# Side-chain preferences at an antibody interface with a TIGR02301 family protein

An arginine on a helix of the TIGR02301 family protein from Hyphomonas sp. offers a binder both a positive charge and a long aliphatic stem, next to a patch of hydrophobic side chains. The binder examined at this site is an antibody Fv.

Target sequence: MYKARFHGLLLSALLMAGASAAQGTLPLRGPDYFRDASELASTLGSAHAIRVRCNGREDQYWRQYMADMLSYEAPNRGALRTSLVDQFNDAYQDVSRQYLSCDNNAVEAEARYARQGQEISERMAMHYFPKRPD

Starting Fv: VH: EVQLVESGAEVKKPGSSVKVSCKASGDTFSSDAISWVRQAPGQGLEWMGGIDLIFAVENYAQKFQGRVTITADESTSTAYMELSSLRSEDTAVYYCARLDPYDTFKNGYIDSEDVWGQGTTVTVSS VL: QSALTQPASVSGSLGQSVTISCTGSSSNIGGRGGVSWYQQHPGKAPNLMIYDSNRASGVSNRFSGSKSGNTASLTISGLQAEDEADYYCSSSVKSVAYVFGGGTKLTVL

Backbone model:
Amino acid sequence: MYKARFHGLLLSALLMAGASAAQGTLPLRGPDYFRDASELASTLGSAHAIRVRCNGREDQYWRQYMADMLSYEAPNRGALRTSLVDQFNDAYQDVSRQYLSCDNNAVEAEARYARQGQEISERMAMHYFPKRPD
Amino acid sequence: EVQLVESGAEVKKPGSSVKVSCKASGDTFSSDAISWVRQAPGQGLEWMGGIDLIFAVENYAQKFQGRVTITADESTSTAYMELSSLRSEDTAVYYCARLDPYDTFKNGYIDSEDVWGQGTTVTVSS
Amino acid sequence: QSALTQPASVSGSLGQSVTISCTGSSSNIGGRGGVSWYQQHPGKAPNLMIYDSNRASGVSNRFSGSKSGNTASLTISGLQAEDEADYYCSSSVKSVAYVFGGGTKLTVL
Repeated sequence: MYKARFHGLLLSALLMAGASAAQGTLPLRGPDYFRDASELASTLGSAHAIRVRCNGREDQYWRQYMADMLSYEAPNRGALRTSLVDQFNDAYQDVSRQYLSCDNNAVEAEARYARQGQEISERMAMHYFPKRPD
Repeated sequence: EVQLVESGAEVKKPGSSVKVSCKASGDTFSSDAISWVRQAPGQGLEWMGGIDLIFAVENYAQKFQGRVTITADESTSTAYMELSSLRSEDTAVYYCARLDPYDTFKNGYIDSEDVWGQGTTVTVSS
Repeated sequence: QSALTQPASVSGSLGQSVTISCTGSSSNIGGRGGVSWYQQHPGKAPNLMIYDSNRASGVSNRFSGSKSGNTASLTISGLQAEDEADYYCSSSVKSVAYVFGGGTKLTVL
């Protein structure tokens, strides 16, 4: 049974940044944010395709991560939410066609997508919560 | 096994609405999108629209935009398609379907299949 | 009018091969979306036969699918009487968005 996951609580840090942005506080949304969110959505879709290939359609780990991200970053219907969902699903379809079996290559690819997603999440979290003055 | 079971046949008058249900058995309802496809007598398949419950996204074919509403109730694993302002040309068999063919590793096997409901005949006549 | 164009009918003799074409555009078949082929016998729901170049579970190796540019093809070799049916291509366009071809009636002579 394959078990690739984000390490630690990086999703929690990103969700907290998104909640602050939704309340109109310090994290600003600009082109860098949009690029990072888009890249994360695509990475999550890629990871989801392999997770489903290996563990079955009932394994929704990466798709639920994406849904949680949407609830904080794009909670309302609109162009941003639609764009992020499309990128997730495009990547899902592309990777599903690439990996037709759960072999070592697929397992290694999901691990790579998980690392990429973690790096993007860390970058987004640092971008939204600049260091406090001590 | 995965099954989609639709509601029974309907006879409707022009100008009215119809709401067809599609109940999923097993664990597939929230794992993929559900589409609605119709087929008029002697005609081809026509995609009407679909819904993804987890992402809360629905899309409609342009031909049906404004007349079709697709919803779902996750607690009962049931999708719904409502078509309003019915005309005689809406007489058709209405299928719900899971159209994503990329299936999954399950119980030691990899299998690829779509899933179609049995179809619901809707007849629109005066 | 269908976004994907198929011939209305094709025919072949027992044991021969036939090819059914499906022509779309760069926004569907020529793009990133998958292409699928369905078989439908009278009075029954469609059955998935081919997705991209892969056979669905239980489908004979007599069936194969391919695409080039904006045209997808279904080839059926060694025609048998039970292959007589309607065949539809489909393409995914976006998340939860699909198009179907107009269908092709295959007659086995």

All structures and changes in binding described here come from a computational assessment of predicted interfaces, and none is measured. Numbering runs sequentially along each chain, and antibody residues are marked heavy-chain or light-chain.

In the starting model, the arginine, target R63, forms a salt bridge with heavy-chain D52 and lies against heavy-chain I54 and F55. CDR-H3 reaches target R53, R57 and R97, while the light chain meets target D86, N89, D94 and R97. Each mutant is compared with the incumbent, the best design up to that point.

## 1. Heavy-chain D103→A

With heavy-chain D103→A in CDR-H3, the Fv is predicted to bind better. The aspartate only grazes target R57, whereas the alanine makes a backbone hydrogen bond to target Y92. Elsewhere, target R57 gains packing from heavy-chain V2 and a salt bridge from heavy-chain D27. Removing a poorly paired charge may let the loop settle more favorably. This mutant becomes the incumbent.

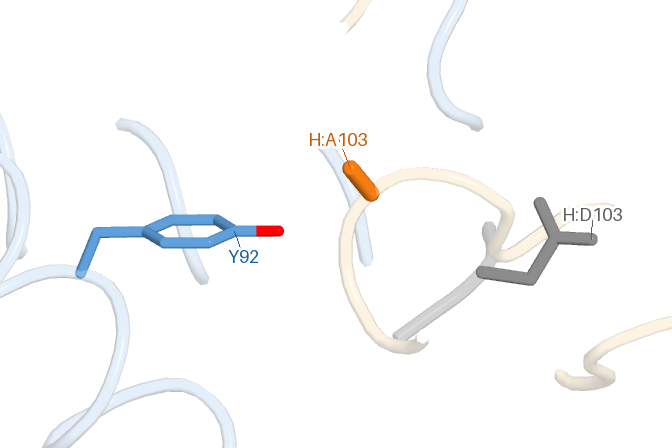
Heavy-chain D103→A near target Y92, with the old binder laid onto the new pose, the old side chain gray, the new one orange and the target blue. Here and below, any dashes link polar atoms that lie close in one sampled model; only those that persist from model to model count as bonds in the text.

## 2. Light-chain S92→T

The CDR-L3 swap light-chain S92→T is predicted to bind worse and is set aside. Serine and threonine alike only brush target Q93, so the added methyl group finds no new partner. Heavy-chain contacts with target R57 and Q60 are lost, but nothing local explains the result.

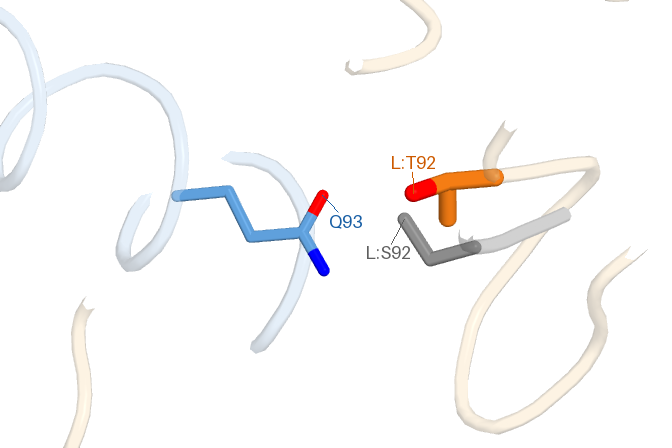
Light-chain S92→T beside target Q93.

## 3. Heavy-chain D52→T

Heavy-chain D52→T, in CDR-H2, makes predicted binding far worse. The aspartate pairs with target R63, and with threonine in its place the Fv cannot be positioned reliably. The probable cause is that a neutral, branched side chain cannot supply the salt bridge.

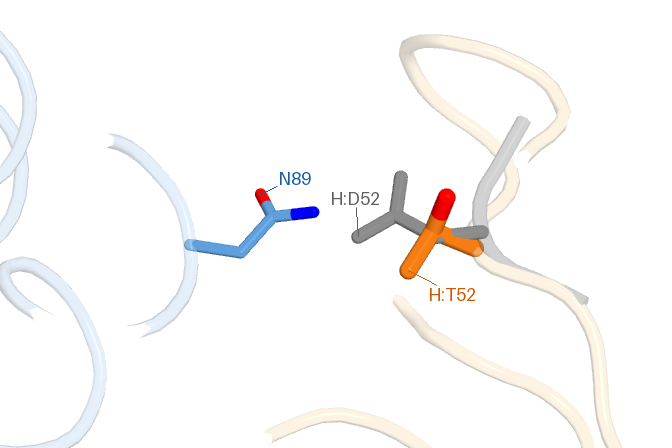
Heavy-chain D52→T with target N89, the old binder overlaid on the new pose.

## 4. Heavy-chain F55→H

The mutant carrying heavy-chain F55→H in CDR-H2 is predicted to bind far worse. Phenylalanine rests among target R63, M66, A67, L70, V85 and F88, a largely hydrophobic surface. Histidine yields no dependable model of the complex, plausibly because its smaller, polar ring is costly to bury there.

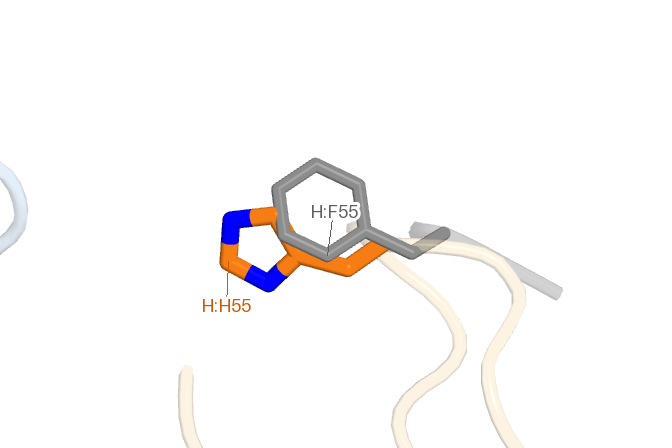
Heavy-chain F55→H, the old binder overlaid on the new pose, with no target residue near enough to draw.

## 5. Heavy-chain Y102→D

For heavy-chain Y102→D in CDR-H3, the prediction is far worse binding. The incumbent's tyrosine lies against target S96 and R97, while the mutant's placement is uncertain. An acid might seem suited to a neighboring arginine, but charge apparently cannot replace the ring's broad packing surface.

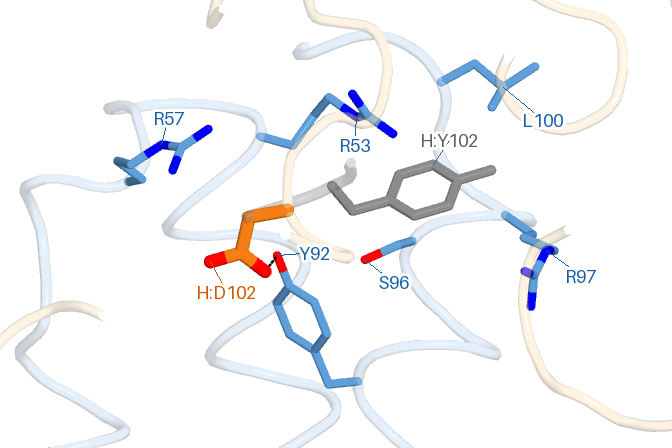
Heavy-chain Y102→D among target R53, R57, Y92, S96, R97 and L100.

## 6. Heavy-chain F105→P

Heavy-chain F105→P, further along CDR-H3, is predicted to bind worse. Packing against target R53 gives way to a backbone hydrogen bond with the same residue. Target R57 gains a salt bridge to heavy-chain D100 but loses heavy-chain V2 and D27. The new contacts seem not to repay the missing ring, and proline may also constrain the loop.

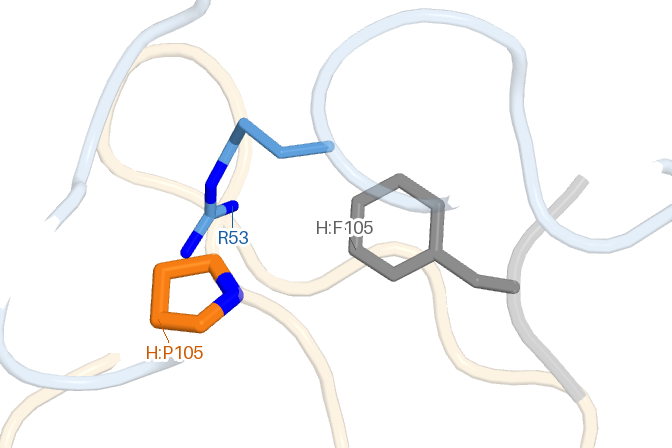
Heavy-chain F105→P at target R53, the old binder superposed on the new pose.

## 7. Heavy-chain D52→N

An Fv with heavy-chain D52→N is predicted to bind far worse. Asparagine keeps roughly the shape of the aspartate that pairs with target R63, yet no reliable binding mode emerges. Together with the threonine mutant, this suggests that the negative charge itself matters.

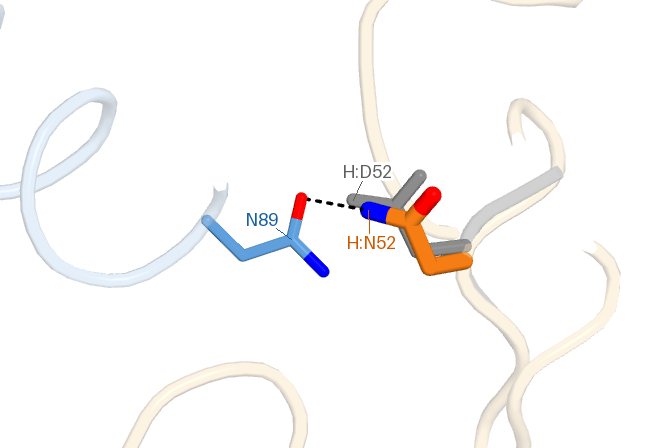
Heavy-chain D52→N with target N89, the old binder superposed on the new pose.

## 8. Heavy-chain F55→W

The swap heavy-chain F55→W leads to far worse predicted binding. The fit of phenylalanine against target M66, L70, F88 and their neighbors is replaced by an uncertain pose. Since histidine also fares badly, aromaticity alone appears insufficient, and the patch probably favors the size and nonpolar character of a phenyl ring.

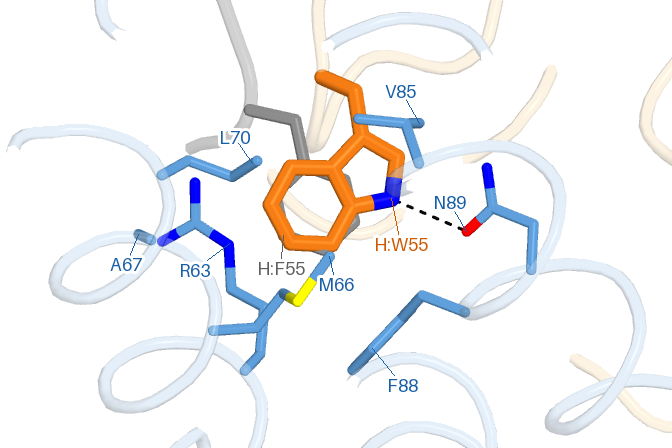
Heavy-chain F55→W among target R63, M66, A67, L70, V85, F88 and N89.

## 9. Heavy-chain Y102→Q

Heavy-chain Y102→Q is predicted to bind far worse than the incumbent. Without the tyrosine against target S96 and R97, the complex again cannot be modelled with confidence. Glutamine is neutral, so the aspartate result is unlikely to reflect charge alone: both swaps remove the aromatic ring.

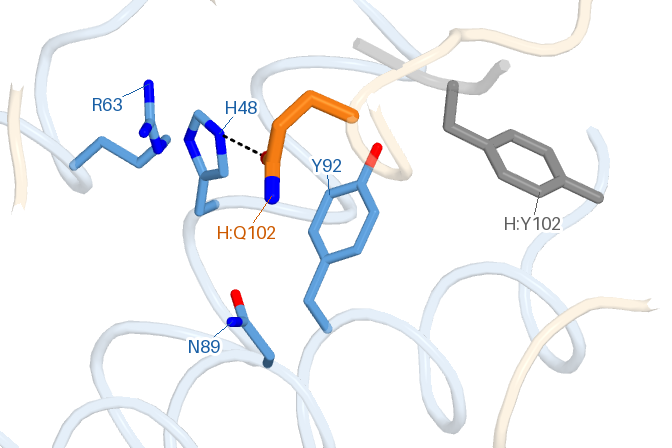
Heavy-chain Y102→Q with target H48, R63, N89 and Y92, the old binder laid onto the new pose.

## 10. Heavy-chain T104→E

With heavy-chain T104→E in CDR-H3, modelled binding is far worse. Threonine has only marginal contact with target R57, and the glutamate mutant has no trustworthy pose, so the contacts leave this large effect unexplained. A longer, charged side chain may be hard to accommodate despite the nearby arginines.

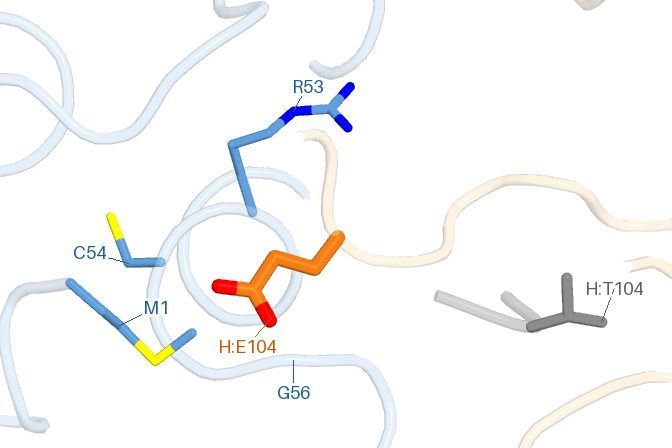
Heavy-chain T104→E with target M1, R53, C54 and G56, the old binder laid onto the new pose.

## 11. Heavy-chain D32→N

The CDR-H1 mutant heavy-chain D32→N is predicted to bind worse. A salt bridge with target R57 dwindles to a glancing contact, and heavy-chain V2 and S31 also lose their packing on that arginine. In this pose, the charge probably helps hold CDR-H1 against the target.

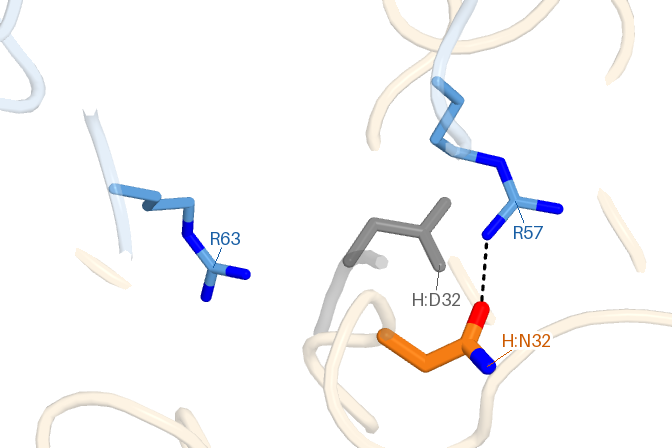
Heavy-chain D32→N near target R57 and R63.

## 12. Light-chain G34→E

Light-chain G34→E in CDR-L1 worsens predicted binding. Like glycine, glutamate scarcely engages target R97, and it forms no salt bridge. Neighboring light-chain residues gain contacts, as does heavy-chain D100, while heavy-chain V2, S30 and S31 lose some. The mixed changes give no clear cause, although an unpaired charge may contribute.

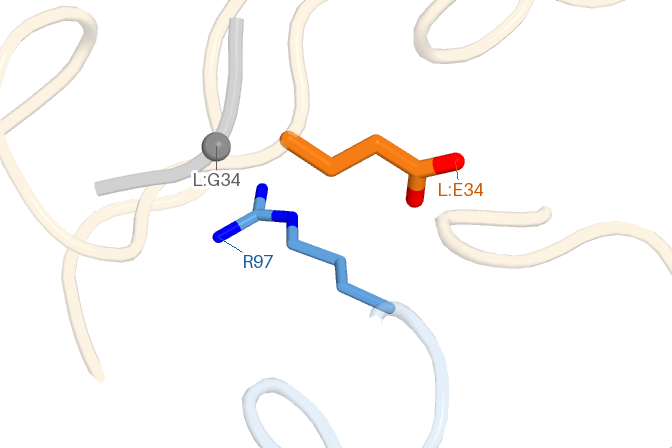
Light-chain G34→E beside target R97.

## 13. Light-chain R32→K

The light-chain R32→K mutant, also in CDR-L1, is predicted to bind worse. Arginine forms salt bridges with target D90 and D94, whereas lysine keeps only the backbone hydrogen bond to target R97. The broad guanidinium group can presumably span these acids as an ammonium group cannot. The incumbent still carries heavy-chain D103→A alone.

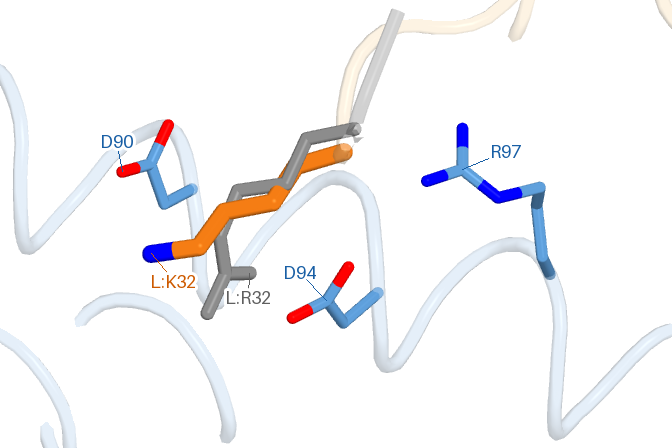
Light-chain R32→K with target D90, D94 and R97.

## 14. Light-chain S92→Y

The light-chain S92→Y mutant is predicted to bind better. Where serine hardly reaches target Q93, tyrosine lies against target N89 and Q93 and hydrogen-bonds to target D90. Light-chain R32 gives up its salt bridge to target D90 but gains packing on target D94. The long aromatic side chain seems to cross a gap that serine and threonine leave open, and the swap joins the incumbent.

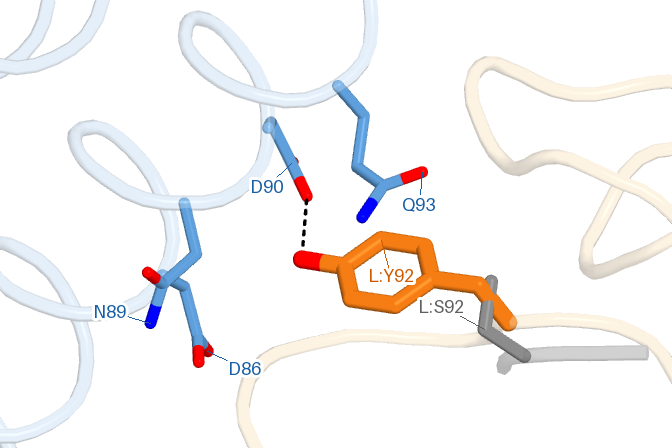
Light-chain S92→Y with target D86, N89, D90 and Q93.

## 15. Heavy-chain I54→L

With heavy-chain I54→L in CDR-H2, predicted binding is better. Isoleucine contacts target Q60 and R63, whereas leucine contacts target R63 and A67, and the pose shifts. Heavy-chain D100 replaces heavy-chain D32 in a salt bridge with target R57, and heavy-chain V57 comes against target R81. Moving the side-chain branch outward may suit the helix surface, though the benefit could equally lie in the wider rearrangement. The swap is retained.

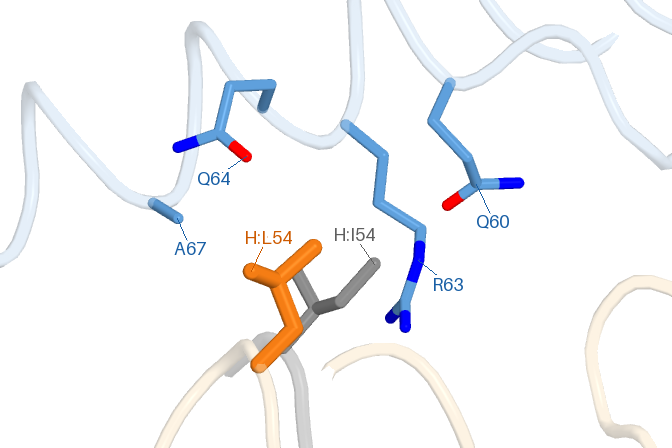
Heavy-chain I54→L with target Q60, R63, Q64 and A67.

## The resulting design and the target's preferences

The best design overall combines heavy-chain I54→L/D103→A with light-chain S92→Y. It is predicted to bind far better than the start, and its interface is modelled with confidence.

Final Fv: VH: EVQLVESGAEVKKPGSSVKVSCKASGDTFSSDAISWVRQAPGQGLEWMGGIDLLFAVENYAQKFQGRVTITADESTSTAYMELSSLRSEDTAVYYCARLDPYATFKNGYIDSEDVWGQGTTVTVSS VL: QSALTQPASVSGSLGQSVTISCTGSSSNIGGRGGVSWYQQHPGKAPNLMIYDSNRASGVSNRFSGSKSGNTASLTISGLQAEDEADYYCSSYVKSVAYVFGGGTKLTVL

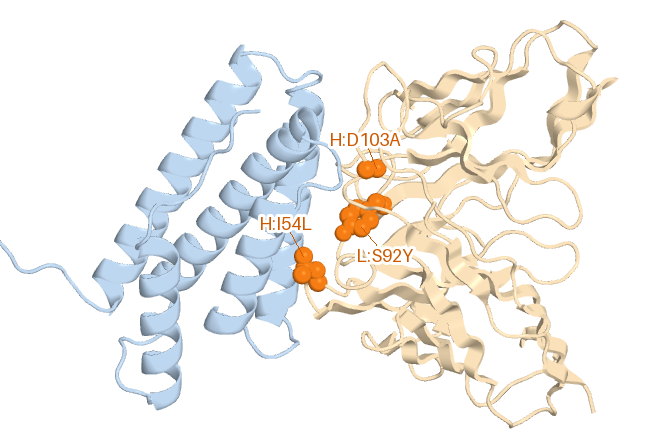
The whole final complex, with the target pale blue, the binder pale orange and the side chains that differ from the start as orange spheres.

In CDR-H2, the predictions favor an aspartate at heavy-chain 52 to pair with target R63, a phenylalanine at heavy-chain 55 for the hydrophobic patch, and leucine over isoleucine at heavy-chain 54. In CDR-H3 they favor aromatic rings at heavy-chain 102 and 105, separated by the small, uncharged alanine and threonine. In the final pose, heavy-chain Y102 sits among target R57, R63, F88, N89 and Y92, and heavy-chain F105 covers target R53 and L100. Target R57 appears to want an acidic partner, supplied by heavy-chain D32 or D100 according to the pose.

On the other chain, the predictions favor arginine at light-chain 32, which again bridges target D90 and D94 in the final model, and tyrosine at light-chain 92 to reach target N89 and Q93. They disfavor neutralizing paired acids, replacing the interface's aromatic side chains, and adding an acid merely because a target arginine is close. Even aspartate to asparagine or arginine to lysine carries a predicted cost where the original side chain makes a salt bridge.